# Design review: a minibinder against a Desulfovibrionaceae iron-sulfur protein

The target was an iron-sulfur protein from Desulfovibrionaceae.

Target sequence: METKEYALVVDAEKCKGCKKCEIACVEAHTNLTRKEIIKNKATHLSRIKVCKIEKAKVPVQCHQCHNAPCARVCPTAALVREPGMVRVRQQLCVGCKMCVMVCPFGAINVAHNEPIIGDAVPTSRKVAIKCDQCSEWRAKNGEELTACASACKFGAIKFVEIHEYQAQKAEEAARCCIAATSGEAQPVN

Starting minibinder: GKFERFLENLKEVLKSPRIRREFKKKMDKNKDEFDKILDDMGFSEEQKKIVYEMVEEELKKAQ

Backbone model:
């Protein structure tokens, strides 16, 4: 029996660096409005980050690794590989940052998981924060896509079911193979 | 124990060349941060030495 497994697929060449994905991510995970997020610069709560690498803009988020190094080194089992994703059980997290050290994608932040408005002092301890594929938010709101994928107008961020995506890519490859044999889809000079 | 299991797990994770490269960059950027991480995990100075020796050995393999 096949279970659904989801992934975010990033095409960095299409990213324009507008950071709407970061704002949407914070909206999906807090009670802050878009206006409040921008005004208070609450982007530290975003679980996807648009990074500048040389001249490129690249959205970076947790890849939900199957052999997750963050989970393997976690001293409290706050980070756990479960079916479909790596879960952060923040109540077990002690904020040590070892997960940050071993993540090959730089996709984990250790911070207060609360909005900080004005000069307010945080009341919570620092915990590991990473992309959760908006799983709770999608279920609660009847959404099929993550907030970041929905917000990206350039197609740089797609949220896909892996088996469907793989089947689509296999079909595309087969069509290219058929077109190459027929000569119709690829005229040469 | 807890320390021995952590040491073994970190060593296994560092066998990945990609993780080694990113780990090394973070270590070079701020050595004091890694030391603080080990303190927060509750390791003694002797245990920290063992971690540093293992990490240094594994990072040499990233040549």
């Amino acid at each position: 029996m096949e279970t659904k497994e989801y992934a975010l697929v990033v095409d960095a060449e299409k990213c324009k660096g507008c950071k709407k994905c970061e704002i949407a991510c914070v909206e999906a995970h807090t009670n802050l409005t878009r206006k409040e997020i921008i005004k208070n610069k609450a982007t530290h709560l975003s679980r996807i980050k648009v990074c500048k690498i040389e001249k490129a803009k690249v959205p970076v988020q947790c890849h939900q690794c199957h052999n997750a190094p963050c989970a393997r080194v976690c001293p409290t089992a706050a980070l756990v590989r479960e079916p479909g994703m790596v879960r952060v059980r923040q109540q077990l997290c002690v904020g040590c940052k070892m997960c940050v050290m071993v993540c090959p994608f730089g996709a984990i932040n250790v911070a207060h998981n609360e909005p900080i408005i004005g000069d307010a002092v945080p009341t919570s301890r620092k915990v590991a924060i990473k992309c959760d594929q908006c799983s709770e938010w999608r279920a609660k709101n009847g959404e099929e896509l993550t907030a970041c994928a929905s917000a990206c107008k350039f197609g740089a961020i797609k949220f896909v079911e892996i088996h469907e995506y793989q089947a689509q890519k296999a079909e595309e490859a087969a069509r290219c193979c058929i077109a190459a044999t027929s000569g119709e889809a690829q005229p040469v000079n | 124990g807890k320390f021995e299991r952590f040491l073994e797990n970190l060593k296994e994770v560092l066998k990945s060349p990609r993780i080694r490269r990113e780990f090394k960059k973070k270590m070079d950027k701020n050595k004091d941060e890694f030391d603080k991480i080990l303190d927060d995990m509750g390791f003694s100075e002797e245990q920290k030495k063992i971690v540093y020796e293992m990490v240094e050995e594994e990072l040499k393999k990233a040549q």

All structures and changes in binding described here were computed, and none was measured.

## Round 1: Ile37 to Leu

Changing the binder's Ile37 to Leu weakened the modelled interaction. From the third helix, Ile37 had packed against target Cys96, Lys97, Met98 and Met101, whereas the variant could not be placed on the target with confidence. Leucine has the same size and a similar hydrophobicity but branches one carbon further out, so this site probably depended on side-chain shape.

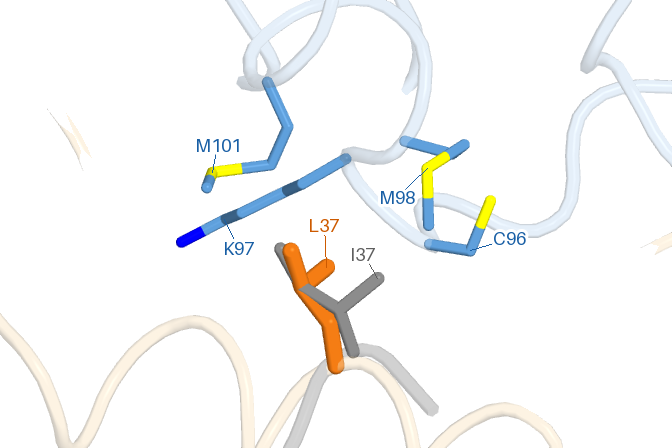
Ile37 to Leu beside target Cys96, Lys97, Met98 and Met101, with the old side chain in gray, the new one in orange and the target's residues in blue. The close-ups each come from a single predicted structure, whose polar contacts are dashed; a bond that most other predictions lack is treated as absent in the text.

## Round 2: Phe23 to Ile

With Phe23 changed to Ile, the binder was predicted to bind worse than the starting design. The ring, on the second helix, had rested against target Met101 and Val102. No reliable pose emerged for the variant, but a shorter, branched side chain plausibly could not cover that nonpolar surface as the flat ring had.

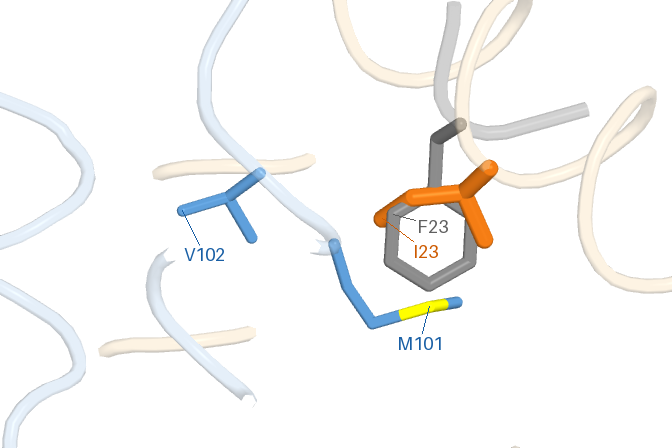
Phe23 to Ile, with target Met101 and Val102.

## Round 3: Glu12 to Asp

Replacing Glu12 with Asp left predicted binding about the same. On the binder's first helix, the glutamate had only grazed target Arg72, and the shorter aspartate formed a salt bridge with it. The new charge pair brought no clear benefit, and the starting design remained the current lead.

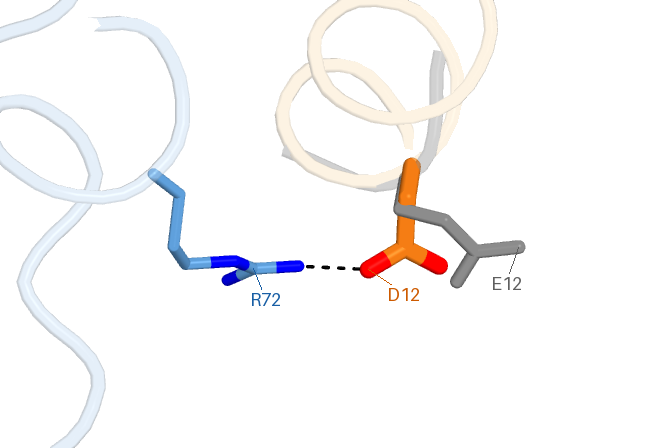
Glu12 to Asp, with target Arg72.

## Round 4: Leu10 to Gln

The modelled interaction got weaker when Leu10 became Gln. This first-helix leucine had made only slight contact with target Val73 and Val102, and the variant's placement was uncertain. So little contact hardly explained the loss. The leucine may have helped hold the binder's helices together, a job poorly suited to a polar amide.

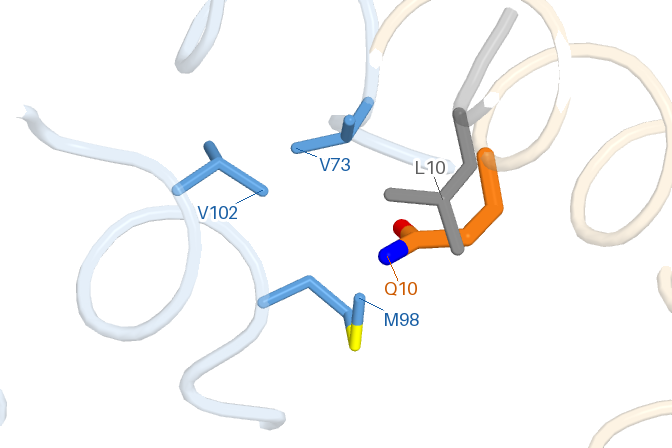
Leu10 to Gln, with target Val73, Met98 and Val102.

## Round 5: Lys26 to Phe

The substitution of Lys26 to Phe was predicted to make binding worse. Reaching from the second helix, the lysine had hydrogen-bonded to the backbone of target Val100 and Cys103 while packing against Met101. The variant had no dependable pose. A phenyl ring cannot donate hydrogen bonds to backbone carbonyls, which probably accounted for the loss.

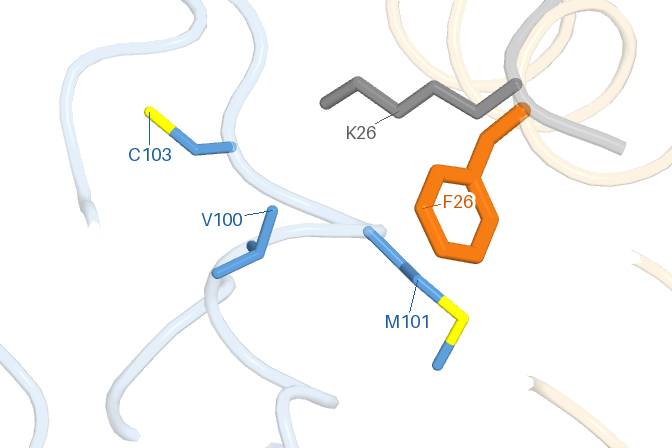
Lys26 to Phe, with target Val100, Met101 and Cys103.

## Round 6: Glu22 to Ala

Trimming Glu22 to Ala strengthened the modelled interaction. The glutamate, on the second helix, had packed against target Pro104, while the alanine only brushed Cys103 and Pro104. One helical turn away, the binder's Lys26 gained packing against target Val100. Removing a carboxylate from beside a nonpolar proline may have eased the approach, and may also have freed the lysine from a competing charge. This variant became the current lead.

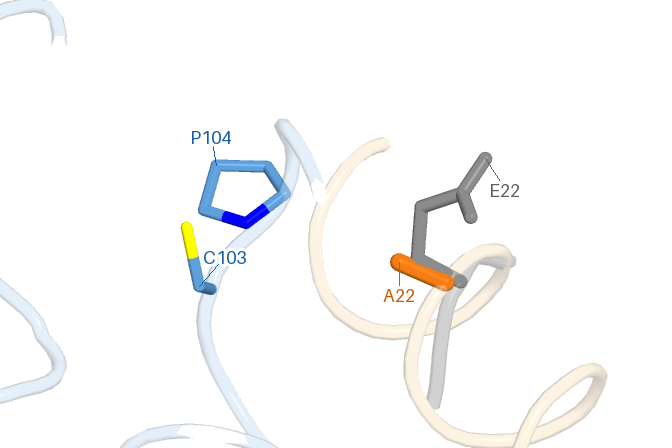
Glu22 to Ala, with target Cys103 and Pro104.

## Round 7: Arg18 to Met, Ala22 to Ile and Lys26 to Met

Together, Arg18 to Met, Ala22 to Ile and Lys26 to Met gave a design predicted to bind far worse than the current lead. In the lead, Arg18 had packed against target Pro104 and Phe105, Ala22 had lain lightly against Cys103 and Pro104, and Lys26 had bonded to the target backbone. The variant could not be docked convincingly. Methionine at 26 lacked a hydrogen-bond donor, and isoleucine at 22 may have crowded the target's loop, but no single substitution could be blamed.

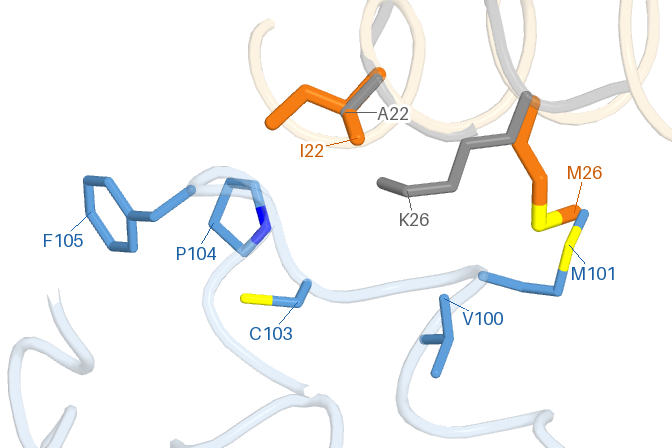
Lys26 to Met and Ala22 to Ile, laid onto the earlier design's pose, with target Val100, Met101, Cys103, Pro104 and Phe105.

## Round 8: Phe23 to His, Lys26 to Ile and Met27 to Glu

The modelled interaction became much weaker with Phe23 to His, Lys26 to Ile and Met27 to Glu. All three original residues had packed against target Met101, and the variant yielded no trustworthy complex. The substitutions made positions 23 and 27 polar while making position 26 nonpolar. That probably mismatched both the methionine surface and the target's backbone carbonyls, although the effects could not be separated.

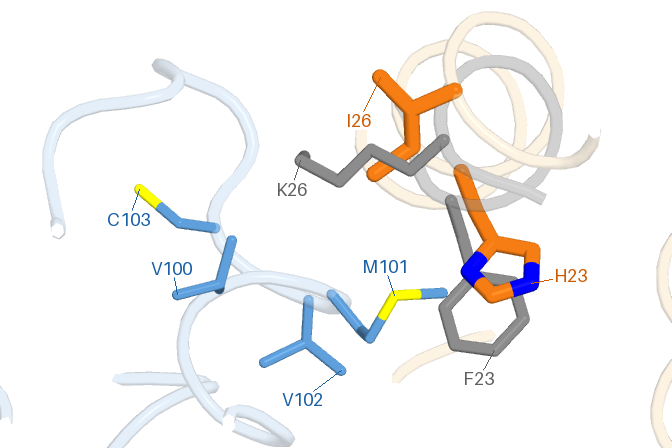
Lys26 to Ile and Phe23 to His, laid onto the earlier design's pose, with target Val100, Met101, Val102 and Cys103.

## Round 9: Leu38 to Met

Swapping Leu38 for Met led to far worse predicted binding. The leucine, on the third helix, had scarcely reached target Met98, and the variant's position on the target was unresolved. The contacts did not explain so large an effect. One possibility was that leucine supported the binder's own core better than the more flexible methionine.

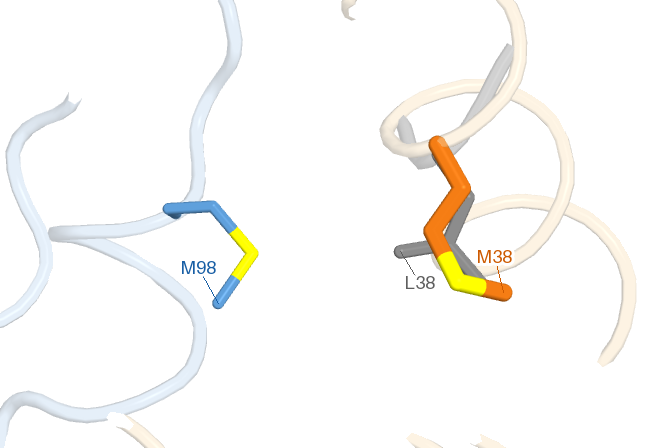
Leu38 to Met, with target Met98.

## Round 10: Glu12 to Tyr

A binder with Glu12 changed to Tyr was predicted to bind worse than the current lead. The glutamate had been only marginally in contact with target Arg72, and no firm pose was found with tyrosine. Losing the negative charge near that arginine, or adding a bulky ring, could have been responsible.

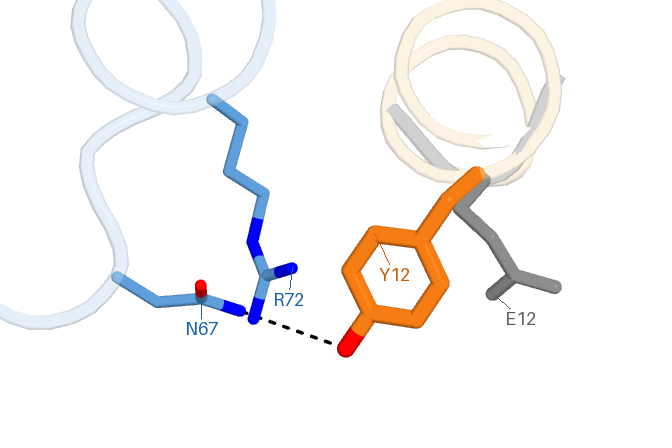
Glu12 to Tyr, with target Asn67 and Arg72.

## Round 11: Ile19 to Phe

Enlarging Ile19 to Phe weakened the modelled interaction. Early in the second helix, the isoleucine had nestled among target Pro69, Val102 and Pro104. The variant could not be positioned reliably. Since both side chains are hydrophobic, the likelier problem was a rigid ring too large for the space.

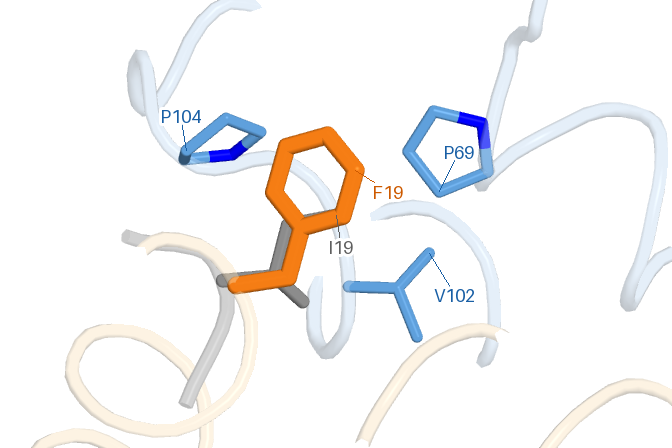
Ile19 to Phe, with target Pro69, Val102 and Pro104.

## Round 12: Glu12 to Asp

Glu12 to Asp, now made in the design carrying Ala22, was predicted to bind better. Where glutamate had just touched target Arg72, aspartate both formed a salt bridge and packed against it. The same substitution had been neutral in round 3, when it made the salt bridge without the packing. Its value may therefore have depended on how the rest of the binder sat, though the link to Ala22 was unclear. The current lead now carried Asp12 and Ala22.

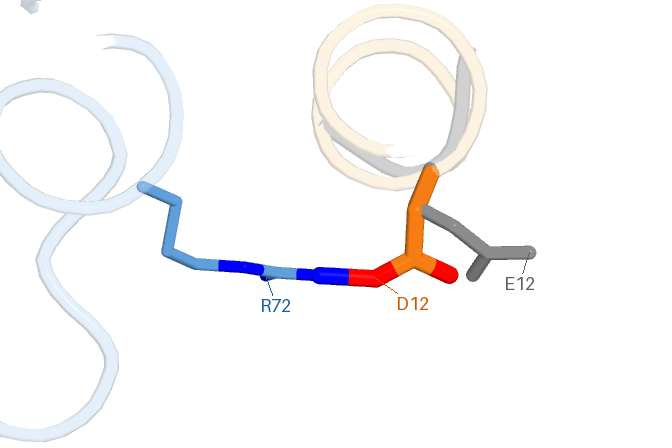
Glu12 to Asp, with target Arg72.

## Round 13: Phe34 to Tyr

Changing Phe34 to Tyr made the modelled interaction far weaker. This third-helix ring had packed against target Met98 and Met101, and the variant lacked a credible pose. Tyrosine differs only by a hydroxyl, which suggested a tight, nonpolar site with no room or hydrogen-bond partner for that group.

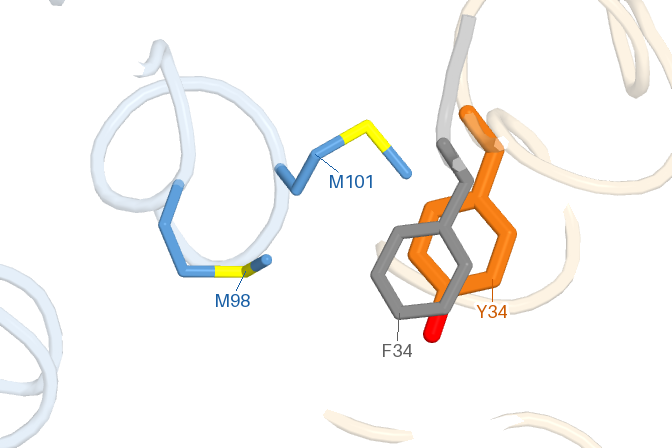
Phe34 to Tyr, with target Met98 and Met101.

## Round 14: Ile19 to Val, Lys26 to Arg and Glu33 to Lys

The combination of Ile19 to Val, Lys26 to Arg and Glu33 to Lys was predicted to bind far better than the current lead. Val19 kept the isoleucine's contacts with target Pro69, Val102 and Pro104. Arg26 retained the hydrogen bonds to the backbone of target Val100 and Cys103 and added the backbone of Met101. It still packed against Met101, though no longer against Val100. Position 33 gave up its salt bridge to target Lys97, with the new lysine making no lasting contact, and the binder's Val13 lost its packing against target Val102.

Arginine's broad guanidinium group can donate to several carbonyls at once, which offered a plausible explanation and agreed with the poor results for nonpolar residues at 26. The smaller valine might also have let the helix settle closer. None of the substitutions was tested alone, so the gain belonged to the set, and all three were carried forward.

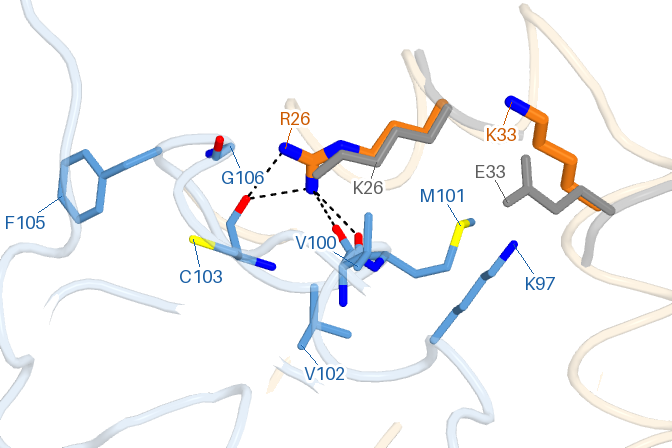
Lys26 to Arg and Glu33 to Lys, with target Lys97, Val100, Met101, Val102, Cys103, Phe105 and Gly106.

## Round 15: Lys25 to Arg

Lys25 to Arg made no appreciable difference to the modelled interaction. Neither side chain at this second-helix position held a steady contact with the target, and the charge was unchanged. The binder's Arg18 picked up packing against target Phe105 without a clear benefit, and the substitution was not kept.

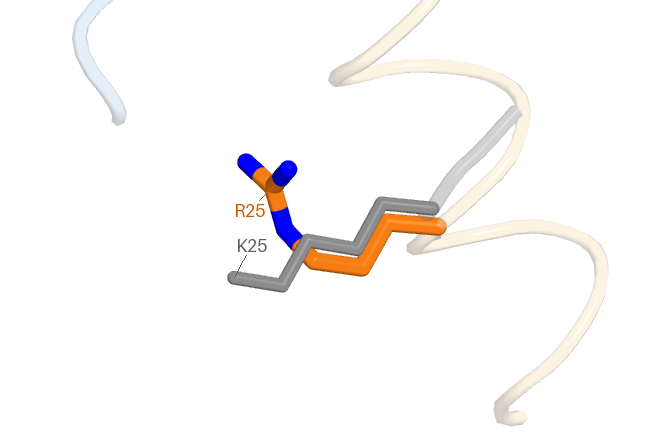
Lys25 to Arg, with no target residue near enough to be drawn.

## The final design

The best design came from round 14 and differed from the start by Glu12 to Asp, Ile19 to Val, Glu22 to Ala, Lys26 to Arg and Glu33 to Lys. It was predicted to bind far better than the starting design, with a confidently modelled interface.

Final minibinder: GKFERFLENLKDVLKSPRVRRAFKKRMDKNKDKFDKILDDMGFSEEQKKIVYEMVEEELKKAQ

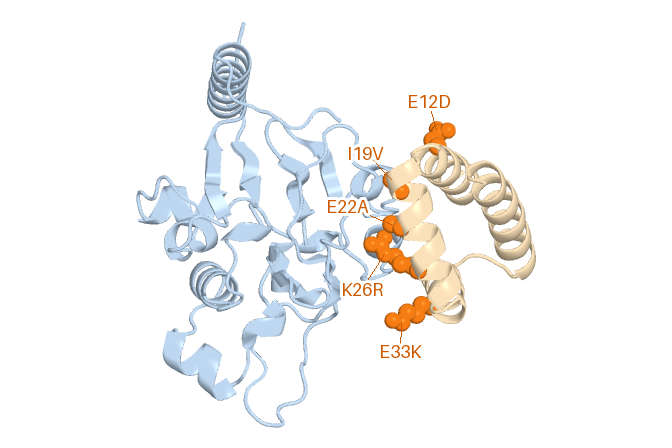
The whole final complex, with the target in pale blue, the binder in pale orange and the side chains that differ from the start as orange spheres.

## What this target wants from a binder

The predictions favored closely fitted hydrophobic packing around target Met98, Met101 and Val102. The binder's Phe23, Phe34 and Ile37 served here, and each single replacement of them weakened predicted binding. Binder Phe6, Met27 and Met41 also lined this surface but were never varied alone.

Beside that patch, the models preferred a long, positively charged donor at binder position 26 for the backbone of target Val100, Met101 and Cys103, with arginine in the best design. Near target Pro104, they favored a compact aliphatic residue at binder position 19 and a small alanine at 22. Target Arg72 was best met by binder Asp12, alongside Asn9, which bonded to its backbone, and Val13, which packed against it. The salt bridge to target Lys97 was dispensable in the best combination.

The predictions argued against aromatic rings at binder positions 12 and 19, nonpolar side chains at 26 and a hydroxyl on the ring at 34. They also favored keeping the binder's Leu10 and Leu38, whose replacement was costly despite their slight contact with the target.